Antibody Fv variants against a four-helix bundle protein

The target, a four-helix bundle protein: MALSNELPVYVETYHYIQAVIDTQKNFPRDVKHTVGQEWIKIAISLPTFIVKANMFKSEREAYLTDFICEFEHCKLIVRLAGDNRWISRKQQSNLMYLEATIGKQVTAWKNASKKKYRKRTSADETD

The starting Fv: VH: QVQLVQSGAEVKKPGASVKVSCKAFGYPFDIYGIHWVRQAPGQGLEWVGWINTDNGDTRYAQKFQGRVTMTRDTSISTAYMELSRLRSDDTAVYYCARAVSPKSGLLYSWGQGTMVTVSS VL: DIQMTQSPSSVSASVGDRVTIACQASQYIKNRLNWYQQRPGKAPQLLIYAAKALLSGVPSRFSGSGSGTDFTLTINSLQPEDFATYYCQQDYSTSPTFGGGTKLEIK

A model of the two together, with the target as the first chain:
Amino acid sequence: MALSNELPVYVETYHYIQAVIDTQKNFPRDVKHTVGQEWIKIAISLPTFIVKANMFKSEREAYLTDFICEFEHCKLIVRLAGDNRWISRKQQSNLMYLEATIGKQVTAWKNASKKKYRKRTSADETD
Amino acid sequence: QVQLVQSGAEVKKPGASVKVSCKAFGYPFDIYGIHWVRQAPGQGLEWVGWINTDNGDTRYAQKFQGRVTMTRDTSISTAYMELSRLRSDDTAVYYCARAVSPKSGLLYSWGQGTMVTVSS
Amino acid sequence: DIQMTQSPSSVSASVGDRVTIACQASQYIKNRLNWYQQRPGKAPQLLIYAAKALLSGVPSRFSGSGSGTDFTLTINSLQPEDFATYYCQQDYSTSPTFGGGTKLEIK
């Protein structure tokens, strides 16, 4: 049961989605249904990449890269929200902390995926 | 896979201190927090505290405030818990556990436990 | 601190039975409630997180329910390996706390 990498990423991504929903509720009305909706849409899509990365070992690195690319969009929205003062400094700091944590976890999963493949290859070889 | 290996059993007298170590294998040490949980014989689980392995920030249960110190050495992927002024009711198994992130309380994997016996 | 109250403290049951364990938080904790299994002589193991989410590899006979303050763990069709002590734990606050435990004994 190789659960050590997927679970941390999934759990923290779930917490991020919840923070997005909670924070977006307070966006100014003129951006809530545009930028806010886009932010929620991207965030909710993120777990799909985690599930696919877990299910499809040969394509894991590609799915995790897709996660990273989509997640950069979320990071841009958080920066814009902070720059335009749609959210408080405290809200932005919390969101950025979650973003950094998730980023490190996805990177660790990518690296572990490479090491697991090499270890299995080494174990298959005699001598 | 991910493994937390703790130091061996300790026998101490009242008033002494004990330092338990918890060495992490198979994952980057600084992206998951470490919690310490104890269990007295025949009793339930009791949270002792937490350390952020990235920056060293700590939080302790009020009951242990002033008697416990949690540290880490990132160069050897090891967390430590030191409990001072030991009493007989500190006799317990002390577990370290890895959280899913530096600040999370969701305890994903656990060390084997370290028995600390305090007797006169 | 958030107090977690578990009931019952022990349960005797037969293989094949359905067992339900309750956990109550002293304040609102959303869905931030986790369940751990501890077999005799072993460290605890995570079973369920976020009140209802089964950790991969946990048998489907385990299920969690609840939100807010009241939570349950249910084991359908009890198996011999399920003889253990079960703990709930909140991770809503920065001081995560455990319930007192429920010891499941096989008749």

The site combined target residues from Leu3 to Gln18, running from a loop into a helix, with a second helical stretch bearing Tyr97, Thr101, Lys104, Gln105 and Ala108. All structures and outcomes here were computed, and none was measured. Numbering is sequential along each chain rather than by an antibody scheme. Each mutant was made from and compared with the template, meaning the best design up to that point.

1. Heavy-chain Ser101 to Asn reduced predicted binding. In the starting design, this CDR-H3 serine hydrogen-bonded to target Glu12 and packed against it. Asparagine can also donate a hydrogen bond, but its larger amide may not have suited the spacing. The mutant could not be placed reliably, so its contacts were unknown, and serine stayed.

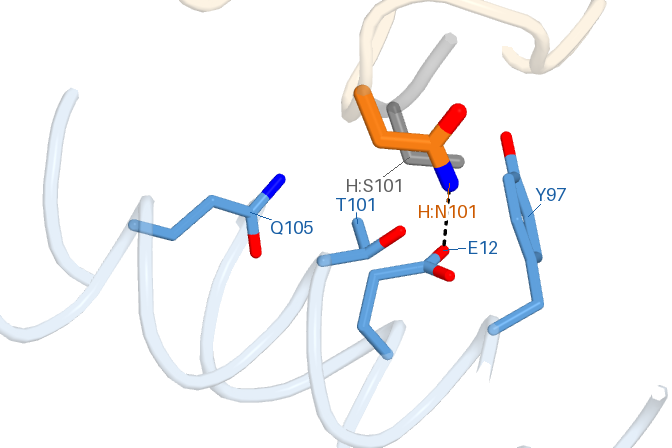
Heavy-chain Ser101 to Asn, with the old side chain gray, the new one orange, and target Glu12, Tyr97, Thr101 and Gln105 blue. Only one of the repeated predictions is pictured each time, with dashes for its possible hydrogen bonds; the text follows the consensus of the predictions, so the two can differ.

2. Heavy-chain Lys103 to Trp ranked lower than the template. The CDR-H3 lysine had rested against target Tyr97. A flexible lysine can lie along an aromatic ring, and a rigid indole perhaps could not adapt in the same way, though there was no dependable pose to check this against.

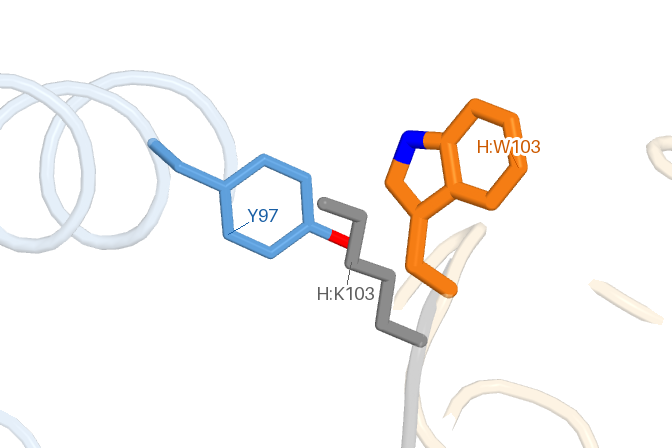
Heavy-chain Lys103 to Trp, shown with target Tyr97.

3. Light-chain Asn31 to Ile, together with light-chain Ser56 to Asp, gave lower predicted affinity. Asn31 in CDR-L1 had only grazed target Tyr14, as Ser56 in CDR-L2 had grazed target Met1. Such faint contacts did not explain the loss, the mutant's placement was uncertain, and neither substitution could be blamed separately.

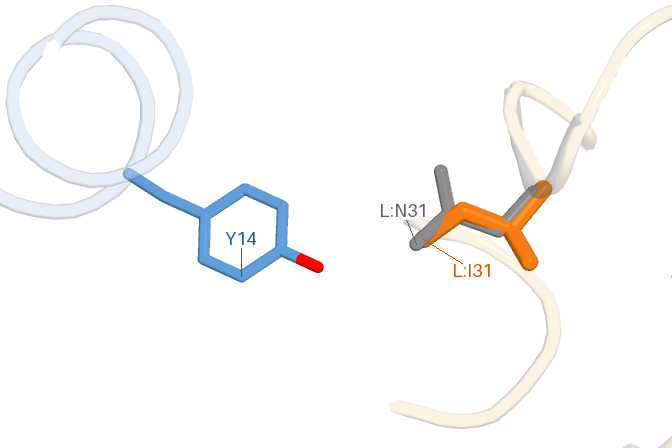
Light-chain Asn31 to Ile near target Tyr14, with the mutant laid onto the template's pose.

4. With heavy-chain Asn52 to Ser, predicted binding was reduced. This CDR-H2 asparagine made only marginal contact with target Tyr97, and the serine version had no trustworthy pose. The amide may have helped shape its own loop, but the target contacts offered little explanation.

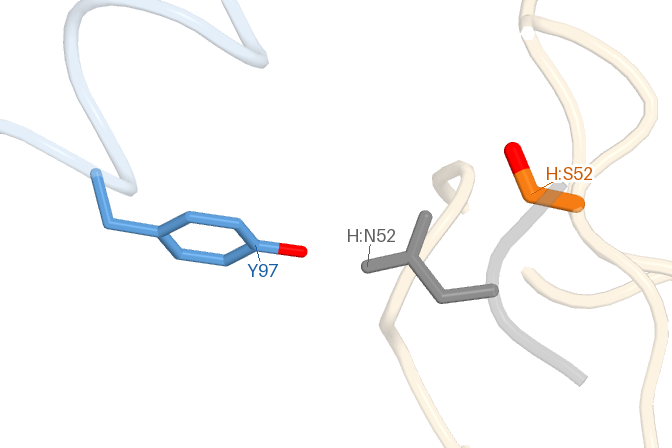
Heavy-chain Asn52 to Ser, shown with target Tyr97.

5. Heavy-chain Leu106 to Tyr was predicted to destabilize the complex. Leucine made a nonpolar contact from CDR-H3 to target Val11. A longer ring with a polar tip plausibly fitted that spot less well, although the mutant's binding arrangement was unresolved.

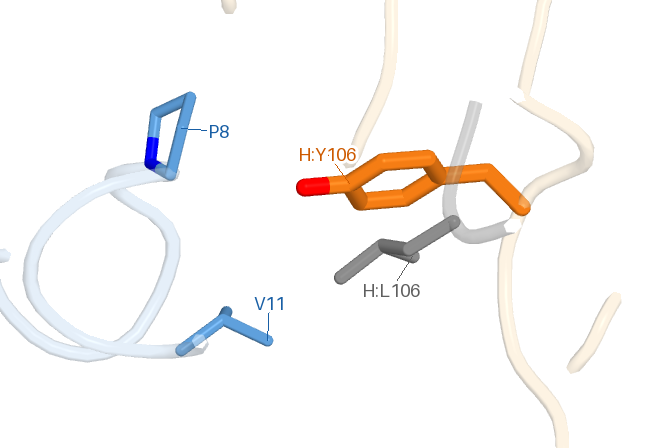
Heavy-chain Leu106 to Tyr, with target Pro8 and Val11.

6. The pair of heavy-chain Ser101 to Lys and light-chain Leu55 to Trp ranked lower. The serine had hydrogen-bonded to target Glu12, and the CDR-L2 leucine had sat against target Leu7. Lysine could in principle pair with the glutamate, but both substitutions added considerable bulk, and either might have crowded the interface. No convincing pose emerged, and the starting design remained the template.

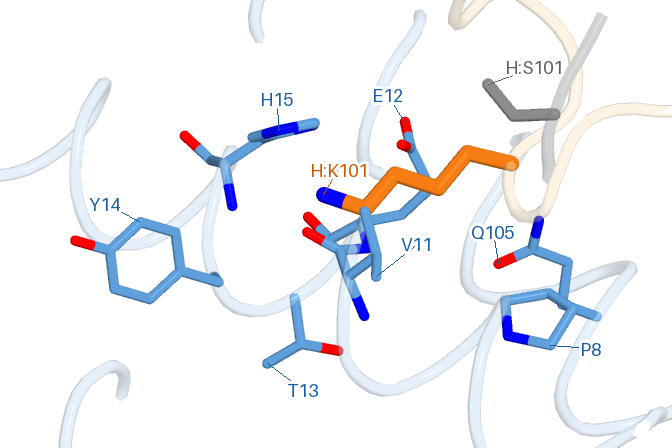
Heavy-chain Ser101 to Lys laid onto the template's pose, among target residues including Pro8, Val11, Glu12, His15 and Gln105.

7. Light-chain Ala53 to Met improved predicted binding. The CDR-L2 alanine had no consistent contact with the target, whereas methionine just reached target Tyr10. A longer, flexible, nonpolar side chain probably helped by extending toward the aromatic surface of target Tyr10 and Tyr14, though the contact itself was slight. This mutant became the template.

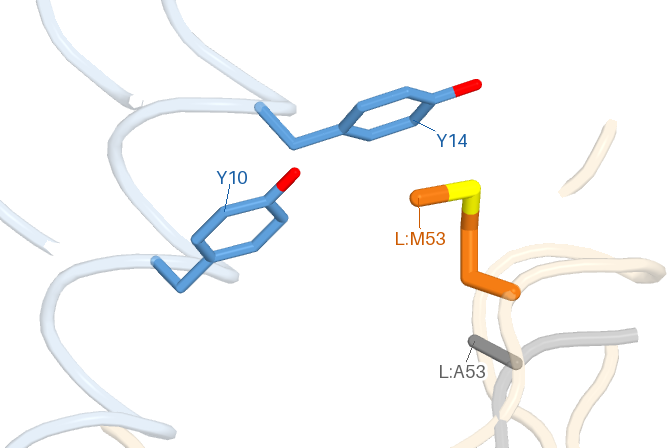
Light-chain Ala53 to Met, with target Tyr10 and Tyr14.

8. Heavy-chain Tyr108 to Met, combined with light-chain Pro96 to Gly, gave higher predicted affinity. The CDR-H3 tyrosine had hydrogen-bonded to the backbone of target Ser4 and packed against Ser4, Leu7 and Pro8. Methionine gave up that bond and lay along target Glu6, Leu7 and Pro8, while light-chain Ser56 picked up target Leu3. Light-chain position 96, in CDR-L3, had no persistent target contact before or after, so any effect there was presumably indirect. The credit could not be divided, and both substitutions were carried forward.

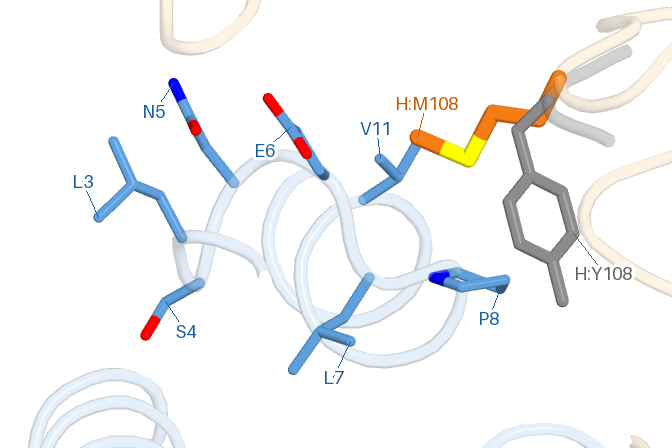
Heavy-chain Tyr108 to Met, with target Leu3 through Pro8 and Val11.

9. Heavy-chain Pro102 to Leu was predicted to stabilize the complex. Proline had brushed target Tyr97 and Thr101, and leucine instead brushed target Lys104. Meanwhile, heavy-chain Met108 lost target Leu7 and light-chain Ser56 lost target Leu3. The contacts did not account for the gain; removing proline's backbone restraint may have let CDR-H3 settle more comfortably. The leucine joined the template.

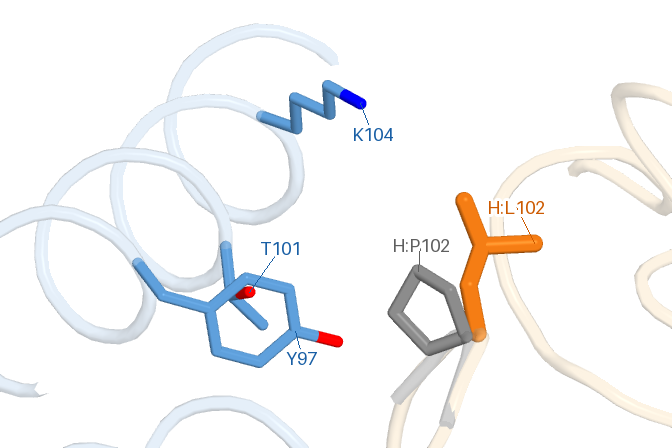
Heavy-chain Pro102 to Leu, with target Tyr97, Thr101 and Lys104.

10. Heavy-chain Val100 to Asp ranked far lower. This CDR-H3 valine bridged both parts of the site, with its side chain against target Pro8, Val11 and Glu12 and its backbone hydrogen-bonded to target Gln105. The mutant could not be positioned with confidence. Aspartate would probably have put a negative charge on a largely nonpolar patch, right beside a glutamate that would repel it.

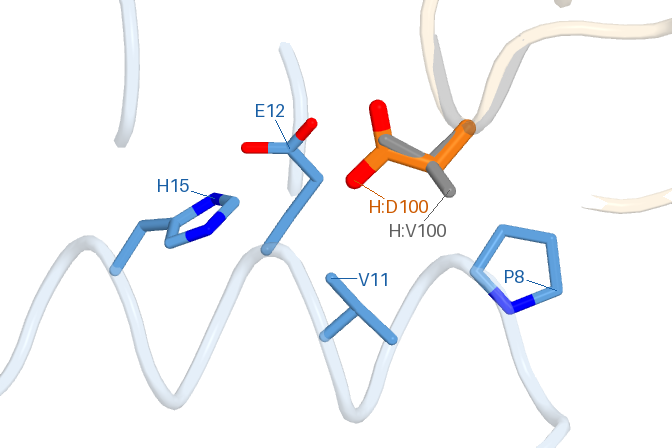
Heavy-chain Val100 to Asp laid onto the template's pose, with target Pro8, Val11, Glu12 and His15.

11. Light-chain Lys52 to Ser left predicted binding essentially unchanged. A glancing contact from CDR-L2 to target Tyr14 disappeared, and light-chain Ser56 regained target Leu3. Neither the length nor the charge of the lysine seemed to matter much here. The template stayed as it was.

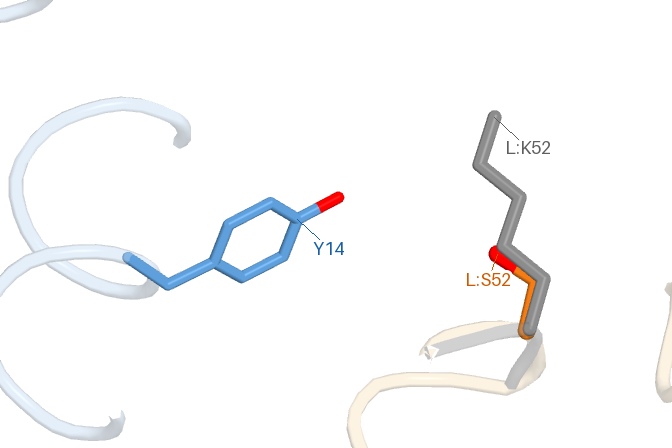
Light-chain Lys52 to Ser, shown with target Tyr14.

12. Heavy-chain Met108 to Gly ranked about level with the template. Methionine's packing against target Glu6 and Pro8 was gone, but light-chain Asn31 gained a hydrogen bond to target Gln18, light-chain Tyr49 gained one to the backbone of target Asn5, and light-chain Ser56 met target Leu3. Either these compensated or the methionine had contributed little. Glycine was not adopted.

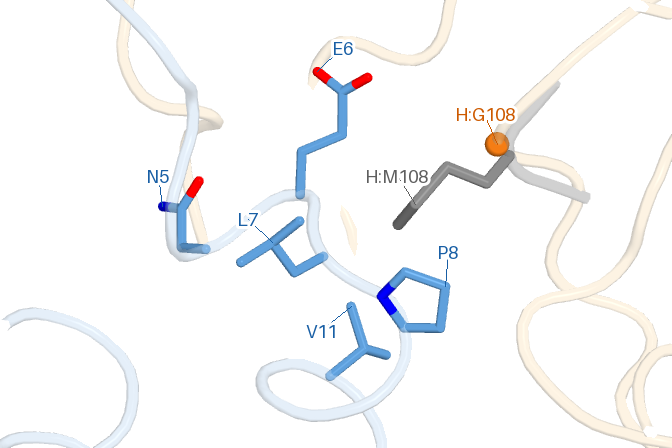
Heavy-chain Met108 to Gly, with target Asn5 through Pro8 and Val11.

13. After light-chain Tyr49 to Phe, predicted affinity was about the same. The framework ring still lay against target Val11 and Tyr14 and now reached Tyr10, suggesting that the hydroxyl was dispensable. The pose shifted, however. Heavy-chain Val2 and Arg98 engaged target Ser4, heavy-chain Leu106 replaced Val100 against target Val11, and heavy-chain Ile31 and Tyr32 lost their packing with target Gln105. Gains and losses may have cancelled, and the template kept tyrosine.

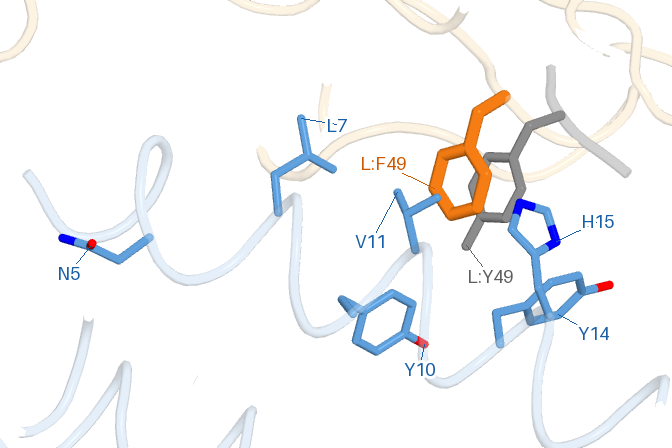
Light-chain Tyr49 to Phe, with target Asn5, Leu7, Tyr10, Val11, Tyr14 and His15.

14. Light-chain Leu54 to Ser made no appreciable difference to the ranking. The CDR-L2 leucine had no lasting target contact. Serine hydrogen-bonded through its backbone to target Asn5, while light-chain Ser56 also bonded to Asn5 and packed against target Leu3. Hydrogen bonds to a loop compete with water and can cost flexibility, which may be why they brought no net benefit. The substitution was not kept.

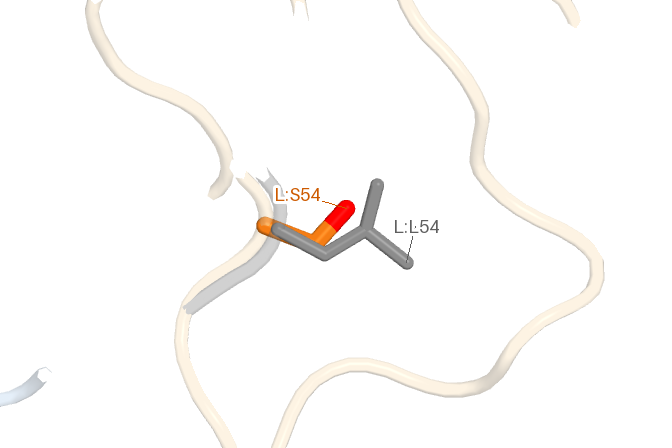
Light-chain Leu54 to Ser, with no target residue near enough to be drawn.

15. Light-chain Met53 to Tyr reduced predicted binding. In the current template, methionine packed against target Tyr14, and tyrosine did too, so the contact partner alone did not explain the drop. Since methionine had also outranked alanine, the position seemed to favor reach combined with flexibility over either a very short side chain or a rigid ring.

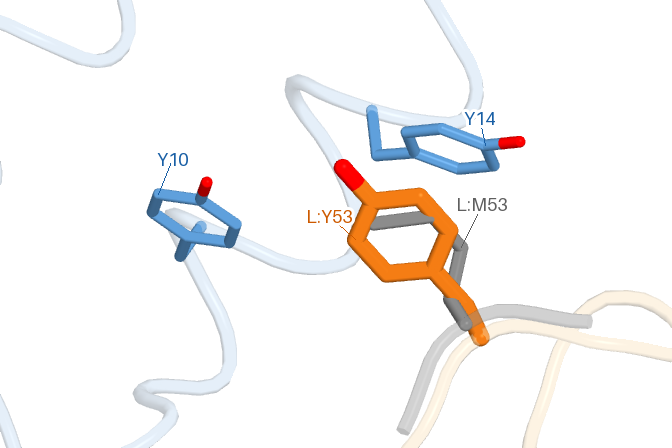
Light-chain Met53 to Tyr, with target Tyr10 and Tyr14.

16. With heavy-chain Val100 to Tyr, predicted affinity was far lower. Tyrosine kept the contacts with target Pro8 and Val11 and the backbone bond to Gln105, and it added packing with target Leu7 and a hydrogen bond to the Glu6 backbone. The light chain also gained contacts with target Leu3 and Asn5. However, heavy-chain position 100 no longer touched target Glu12, heavy-chain Ser101 lost both its hydrogen bond and its packing there, and heavy-chain Ile31 lost target Gln105. The large ring apparently traded valuable helix contacts for less useful ones on the loop. Together with the aspartate result, this pointed to a need for a compact, nonpolar side chain.

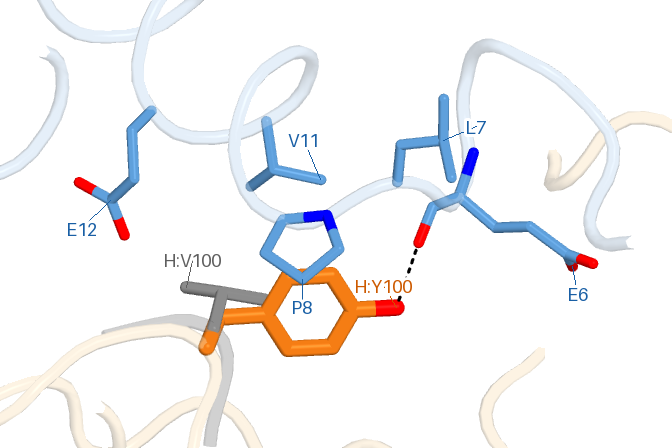
Heavy-chain Val100 to Tyr, with target Glu6, Leu7, Pro8, Val11 and Glu12.

17. Heavy-chain Ile31 to Thr ranked lower. In CDR-H1, threonine preserved isoleucine's contact with target Gln105 and added target Lys104, which also formed a salt bridge with heavy-chain Asp54. Yet the hydrogen bond from heavy-chain Ser101 to target Glu12 was lost again, and that may have outweighed the additions. Isoleucine stayed.

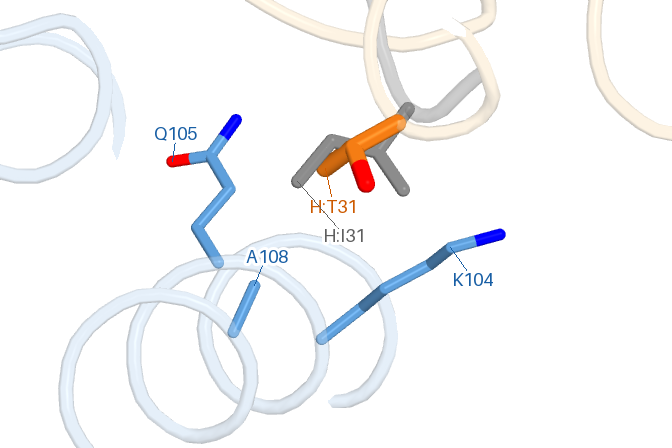
Heavy-chain Ile31 to Thr, with target Lys104, Gln105 and Ala108.

The best design overall was mutant 9, which carried heavy-chain Pro102 to Leu and Tyr108 to Met along with light-chain Ala53 to Met and Pro96 to Gly. It ranked far higher than the start, and its interface was predicted with moderate confidence.

Its sequence: VH: QVQLVQSGAEVKKPGASVKVSCKAFGYPFDIYGIHWVRQAPGQGLEWVGWINTDNGDTRYAQKFQGRVTMTRDTSISTAYMELSRLRSDDTAVYYCARAVSLKSGLLMSWGQGTMVTVSS VL: DIQMTQSPSSVSASVGDRVTIACQASQYIKNRLNWYQQRPGKAPQLLIYAAKMLLSGVPSRFSGSGSGTDFTLTINSLQPEDFATYYCQQDYSTSGTFGGGTKLEIK

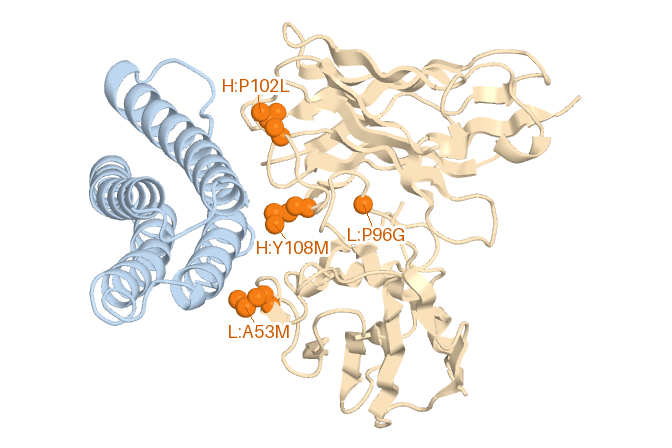
The whole final complex, with the target pale blue, the binder pale orange, and side chains that differ from the start as orange spheres.

Against this target, the predictions favored an interface centered on heavy-chain Val100 and Ser101: a compact, nonpolar side chain against target Pro8, Val11 and Glu12, a backbone bond to target Gln105, and a small hydrogen-bond donor for Glu12. Around them, the preferred heavy-chain residues were a nonpolar Ile31 at target Gln105 and a flexible Lys103 at target Tyr97, along with Asn52, Leu102 and Leu106, whose roles were less clear. On the light chain, the predictions favored a flexible, nonpolar Met53 against target Tyr14 and accepted either Tyr or Phe at position 49 against target Val11 and Tyr14. Heavy-chain position 108 and light-chain positions 52 and 54 tolerated much smaller residues.

The predictions argued most strongly against a negative charge or a large ring at heavy-chain position 100. They also disfavored the aromatic replacements tried at heavy-chain positions 103 and 106 and light-chain position 53, enlarging heavy-chain Ser101, and gaining peripheral contacts at the expense of the hydrogen bond to target Glu12.